A tryptophan on one of the target's helices is the landmark of this binding site, touched by four side chains of the starting binder. The target is an SRPBCC family protein from Actinomycetes, and the binder is a helical miniprotein of 63 residues. Every structure and every effect on binding described here comes from computation, not from experiment.

Target sequence: MTVKHTTFSLERTYPVPPARVFAAWADPVAKNRWFVSEGAHELDFRVGGQETIDGRAPDGGALNLVSTYHDIVPEQRIVYSSTLAGAGALATVSITTVELLPEGDGTRLVLTEQDTFLDDAEKPEWREQGTGDWLDKLGEELK

Starting binder: RSTAWRELRELLQLLRENGYSREANKVWRQFLLFFLLHGNPDAFLKELRELLRRIRRARRRRR

Structure prediction before any mutation:
């Protein structure tokens, strides 16, 4: 049994104003397009609200991701915590902060995440890489 | 999508047939989380091949 703790930050620049980037996080249809790979998705984008993903594999294995929003400052900041469970066991707990900073006519997004990884169910480098992939998909969504 | 699951099943069967059932279970759970969450099987398959190489190396040392 193991426990690992990590922190990482990622940064992206998008050629649209903060309002557009924020809307892509707030709108369930947009969020589904860039953030969700597999599974049923629900988004209640408000402080105290939750985002959930429930995924199923062909062999019956299940994934459950639950995020809870703790702070939302329109067009500026989003703070949430998440649990990821696979095959009925907790794998990762995280806290994530997304900051949107005006930069010319565009936006600089800074994402910072702190993770607790249990029993090597998820590798820290995969989490950082996958999060970067999501931010690249967000860039495609904003075009 | 189904191709990546098919490849995983084949690799898991190989691991189990060669005495690596505990490693196979761990790999299965890691793939479940990574693929369903991020949808990028190529990065996972690269890591799986590295794991297999390490397992083969460890078996040779025990002989």

The landmark is the target's W126, met by the binder's Q30 and F34 on helix 2 and by F44 and E47 on helix 3. Helix 2 also runs past the target's nonpolar L63, L84 and W134 and its acidic D59 and D120. Each design below modifies the incumbent, the best binder so far, and is compared with it. Substitutions always refer to the binder.

## Design 1: L33→I

What happens when L33→I moves a side-chain branch closer to the backbone of helix 2?

Result: The design is predicted to bind more tightly and becomes the incumbent. Both side chains touch the target's G86 and A121, but isoleucine trades contact with target L84 for L63. Since size and nonpolar character are preserved, the gain probably comes from shape.

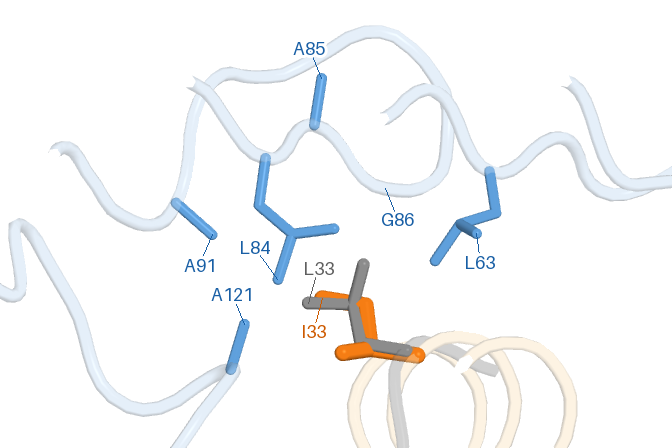
L33→I, with the old side chain gray, the new one orange and target residues, including L63, L84, G86 and A121, blue. In every panel, a dashed line is a polar contact in that particular model; a bond that most other predictions lack is treated as absent in the text.

## Design 2: L36→V

How does L36→V, a shortening one turn further along the helix, fare?

Result: Predicted binding is weaker, so leucine stays. It rests against the target's E38, R56 and L63, whereas valine keeps only L63 of these and picks up G55. The lost reach seems to outweigh new contacts elsewhere, including a salt bridge from binder R1 to target E38.

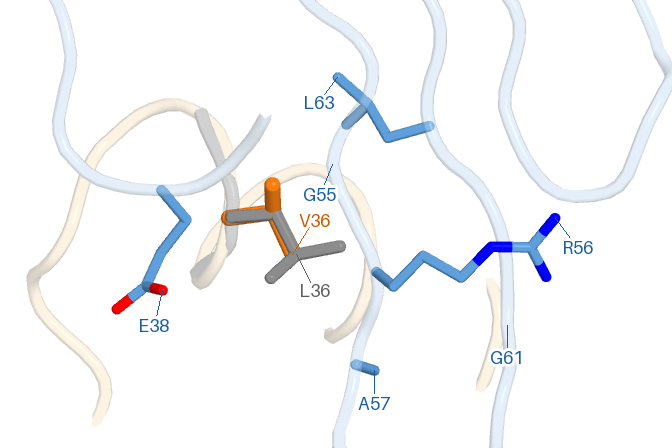
L36→V beside target E38, G55, R56 and L63.

## Design 3: F44→P

What does F44→P do in helix 3?

Result: This version is predicted to bind more tightly, and P44 is carried forward. Proline still touches target W126, and the binder's A43 and E47 gain contact with that ring relative to the incumbent. Binder H38 also gains a hydrogen bond to the backbone of target G130. Proline often suits the first turn of a helix, and its compact ring may let its neighbours settle closer.

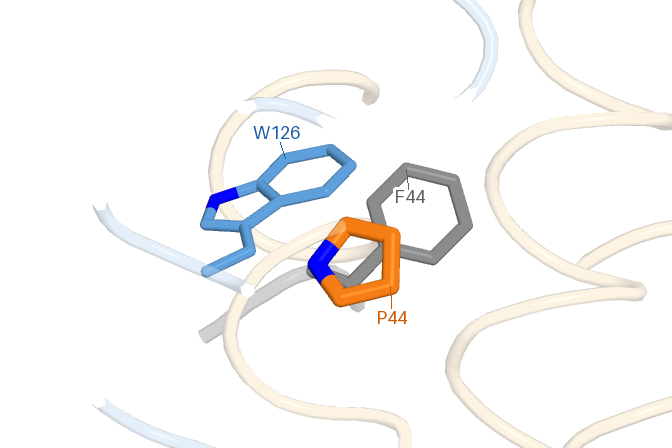
F44→P next to target W126.

## Design 4: R29→W + L37→Q

What follows from R29→W + L37→Q, which add an aromatic ring and an amide to helix 2?

Result: The pair is predicted to bind far more weakly and is dropped. Arginine hydrogen-bonds to the target backbone at G86 and A89 and forms a salt bridge with target D119, while tryptophan merely leans on target A87. Glutamine keeps the target's L84 and W134 but loses L63, and it puts a polar group in nonpolar surroundings. Either change could be costly, and their shares cannot be separated.

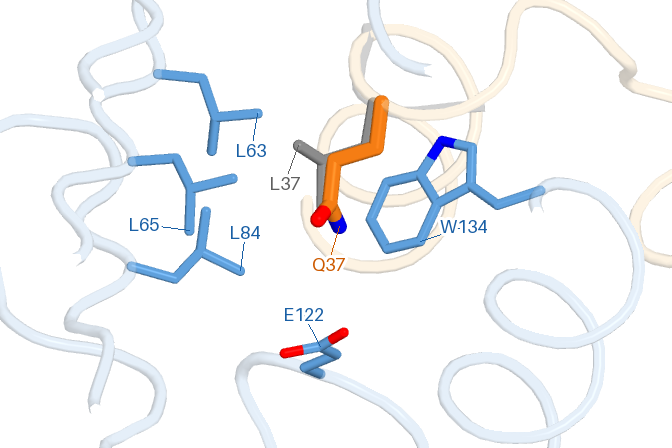
L37→Q among target L63, L84 and W134.

## Design 5: H38→Y + A43→P

How does the binder respond to H38→Y + A43→P, on either side of the loop joining helices 2 and 3?

Result: Tighter binding is predicted, and both substitutions join I33 and P44 in the incumbent. Tyrosine lies against the target's G130 and W134 as histidine does, though without the hydrogen bond to G130. Proline takes over alanine's contact with target W126. A broader ring or a stiffer helix start might help, but the contacts do not reveal which substitution matters.

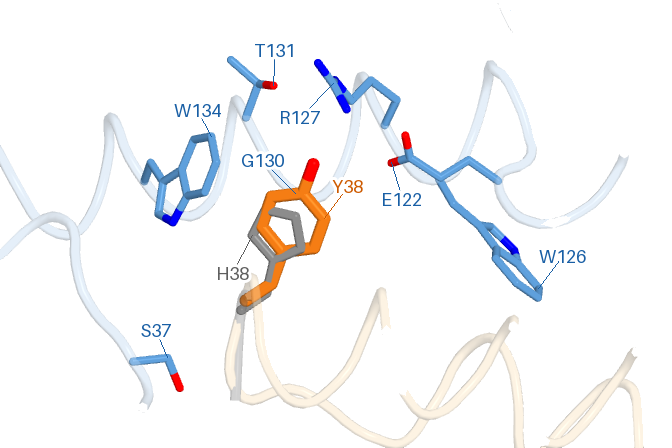
H38→Y near target W126, G130 and W134.

## Design 6: L36→V

What does L36→V do in this updated binder?

Result: It is again predicted to bind more weakly, and the incumbent stands. Valine touches the target's G55, A57 and L63 but gives up E38 and R56. The backbone of binder G39 also loses its hydrogen bond to target S37. The same outcome in two backgrounds suggests that this spot suits leucine's length.

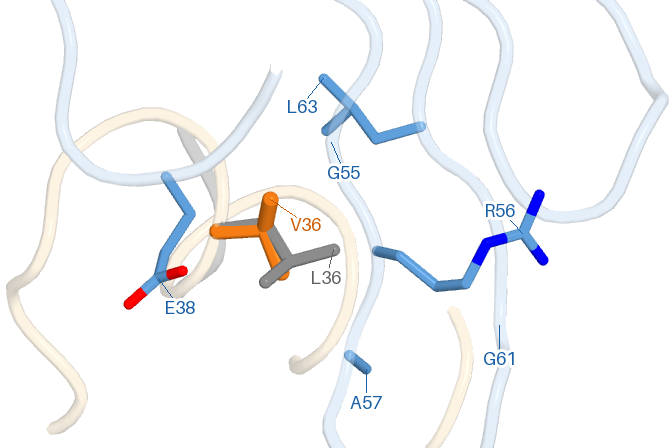
L36→V with target E38, G55, R56, A57 and L63.

## Design 7: L36→A + E47→R

Where does L36→A + E47→R lead, pairing a small side chain in helix 2 with a charge reversal in helix 3?

Result: Modelled binding is much weaker, and neither change is kept. Alanine only grazes the target's S37 and E38, leaving R56 and L63 behind. Arginine still meets target W126, but replaces a salt bridge to target K123 with two neighbouring positive charges. Lost packing and repulsion are both plausible causes.

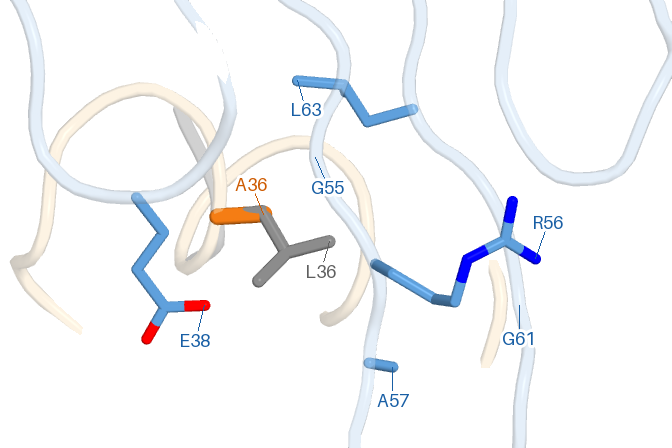
L36→A facing target E38, R56 and L63.

## Design 8: E47→L

What if E47→L makes that helix 3 position nonpolar?

Result: Predicted binding is essentially unchanged, and the incumbent keeps glutamate. Leucine maintains contact with target W126 while losing the salt bridge to target K123. The bridge may be worth little, as is common when water competes for the charges, or nonpolar contact may compensate.

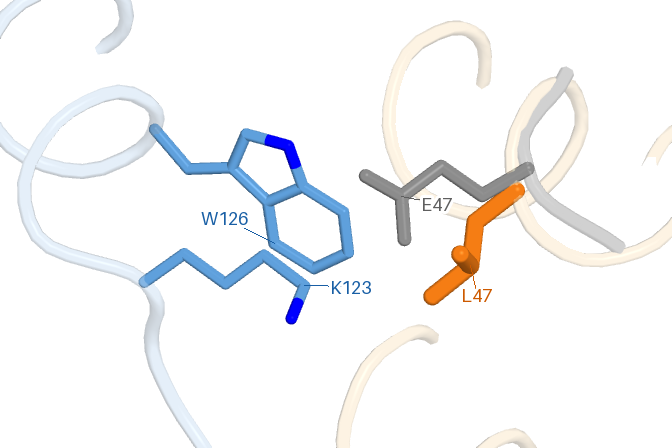
E47→L beside target K123 and W126.

## Design 9: W28→Y

Does it matter when W28→Y exchanges one aromatic residue for another in helix 2?

Result: The design is expected to bind about as tightly as the incumbent, which stays. Tyrosine preserves both the hydrogen bond and the packing with target D59, but no longer reaches the target's G61 and A87. Those extra contacts of the larger ring appear dispensable.

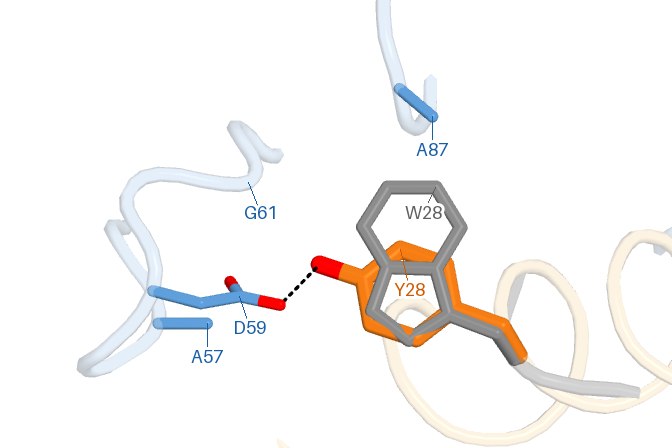
W28→Y near target D59, G61 and A87.

## Design 10: E47→D

What comes of E47→D, which keeps the charge on a side chain one carbon shorter?

Result: Computed binding holds level, and the substitution is not adopted. Aspartate still pairs with target K123 and touches target W126. Together with the leucine variant, this suggests a position that tolerates some variety.

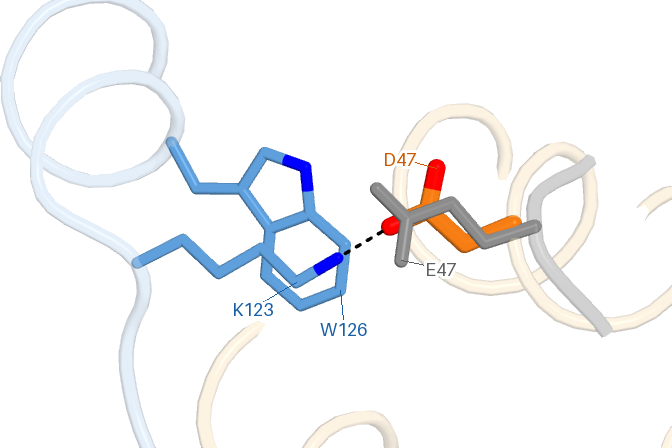
E47→D alongside target K123 and W126.

## Design 11: L15→M + L36→V

How does L15→M + L36→V play out across helices 1 and 2?

Result: The combination is predicted to bind far more weakly and is set aside. Valine again exchanges the target's E38 and R56 for G55 and A57. Neither leucine nor methionine at binder position 15 makes lasting contact with the target, so the contacts do not explain why the drop exceeds that of valine alone.

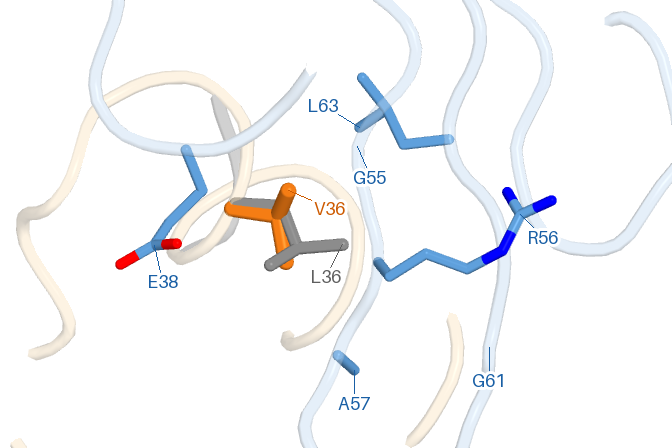
L36→V amid target E38, G55, R56, A57 and L63.

## Design 12: K26→L + L36→V

What is the effect of K26→L + L36→V, both on helix 2?

Result: Much weaker binding is predicted, leaving the incumbent in place. Leucine at position 26 still touches target D120 but cannot form lysine's salt bridge, and valine shifts its contacts as before. Binder Y38 gains hydrogen bonds to the target's E122 and K137 without rescuing the design. Since valine alone costs less, the missing charge pair may add to the loss.

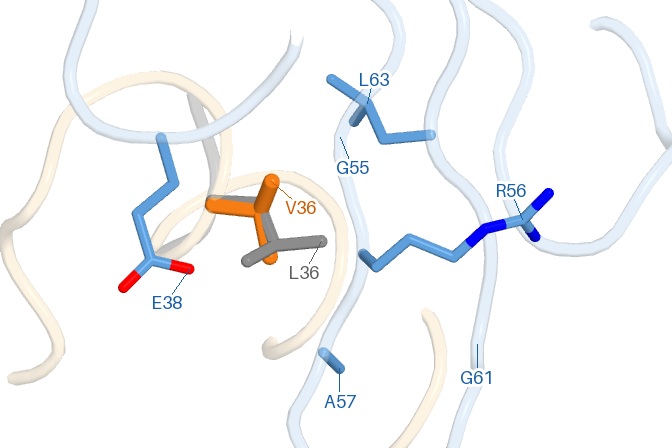
L36→V shown with target E38, R56, A57 and L63.

## Design 13: F34→G

What happens when F34→G takes a side chain out of helix 2?

Result: The binder is predicted to bind more weakly, so phenylalanine remains. Its ring lies against target W126, whereas glycine has no stable partner, and neighbouring binder I33 loses the target's G86 and E122. New hydrogen bonds from binder L36 and Y38 do not make up the difference. The missing aromatic contact and glycine's tendency to loosen helices are both likely factors.

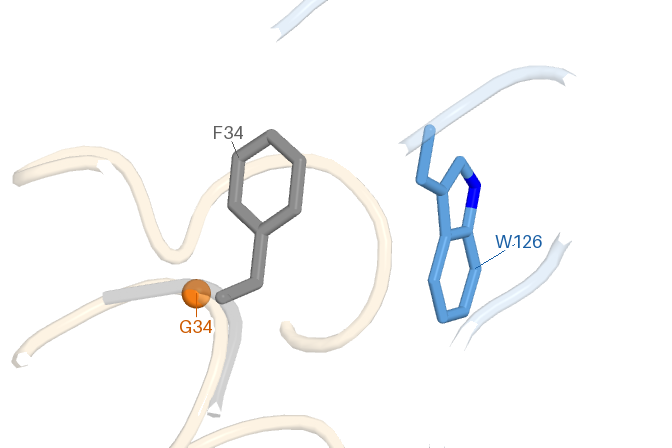
F34→G opposite target W126.

## Design 14: L8→A + K26→L

How does L8→A + K26→L, in helices 1 and 2, compare with the incumbent?

Result: Predicted binding weakens, and the pair is discarded. The salt bridge to target D120 disappears again, while binder position 8 has no persistent target contact in either form. This agrees with a useful role for lysine, although alanine could also disturb the binder's own fold.

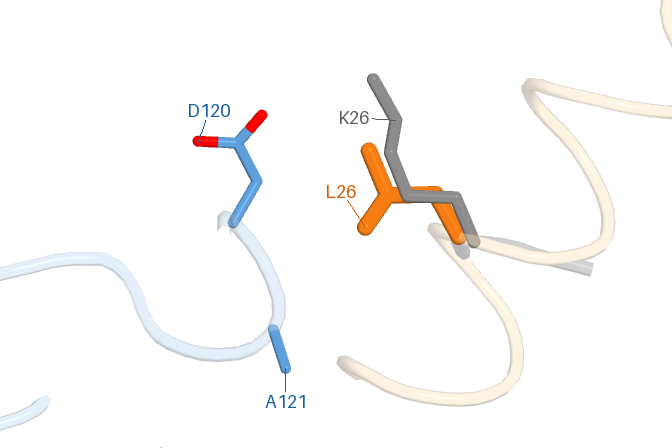
K26→L beside target D120 and A121.

## Design 15: W28→Y + L36→V

What does W28→Y + L36→V give, combining two substitutions already seen singly?

Result: It is predicted to bind more weakly and is not retained. Tyrosine holds on to target D59, while valine again lets go of the target's E38 and R56. Tyrosine alone is neutral and valine alone is unfavourable, so valine is the likelier cause.

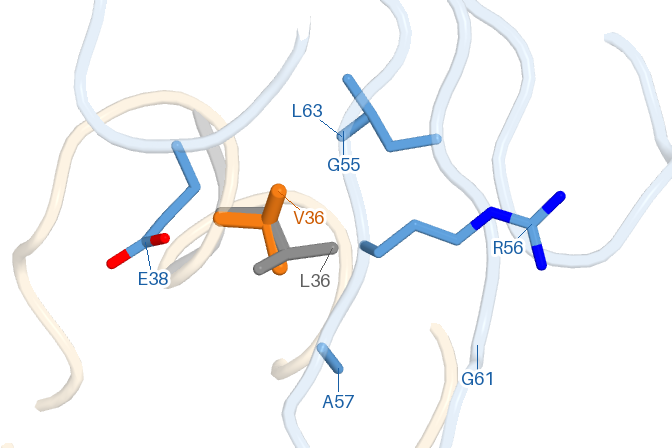
L36→V near target E38, G55, R56 and L63.

## Design 16: W28→Y + F35→Y

What do two tyrosines, W28→Y + F35→Y, do for helix 2?

Result: Modelled binding stays about the same, and the incumbent is unchanged. Binder Y28 keeps the hydrogen bond to target D59. Position 35 only brushes target S37 with either ring, so the added hydroxyl seems to find no useful partner.

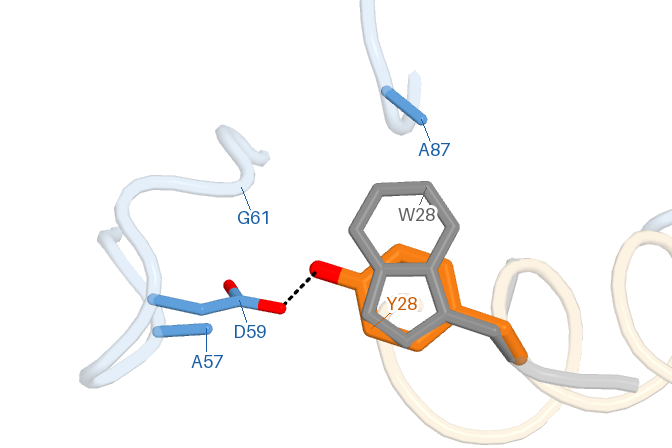
W28→Y with target A57, D59, G61 and A87.

## What the target wants

The best binder is Design 5, carrying L33→I + H38→Y + A43→P + F44→P. It is predicted to bind far more tightly than the starting binder, and its interface is modelled with confidence.

Final binder: RSTAWRELRELLQLLRENGYSREANKVWRQFLIFFLLYGNPDPPLKELRELLRRIRRARRRRR

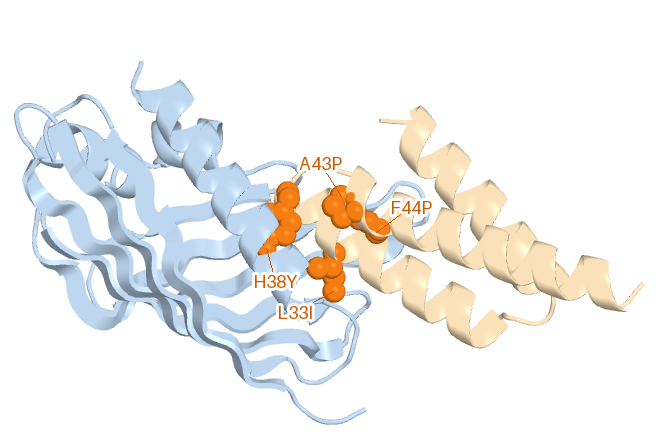
The whole final complex, with the target pale blue, the binder pale orange and side chains that differ from the start as orange spheres.

The predictions favor a nonpolar face on binder helix 2, where I33, L36 and L37 gather around target L63. Position 36 gives the clearest lesson: leucine reaches the target's E38 and R56, and every design that shortens it fares worse. They also favor rings against the target's tryptophans, with binder F34, P43 and P44 on W126 and binder Y38 on W134, although Y38 and P43 are supported only as a pair.

Around this core, the favored design sets positive binder residues against target acids, K26 with D120 and R29 with D119, though the evidence for both comes from combined substitutions. Binder position 28 accepts tryptophan or tyrosine, each hydrogen-bonding to target D59, and position 47 accepts glutamate, aspartate or leucine.

The predictions argue against a short side chain at binder position 36 and glycine at 34. Less certainly, they discourage removing the charge at 26 or 29, making 37 polar, or placing a positive charge at 47 beside target K123.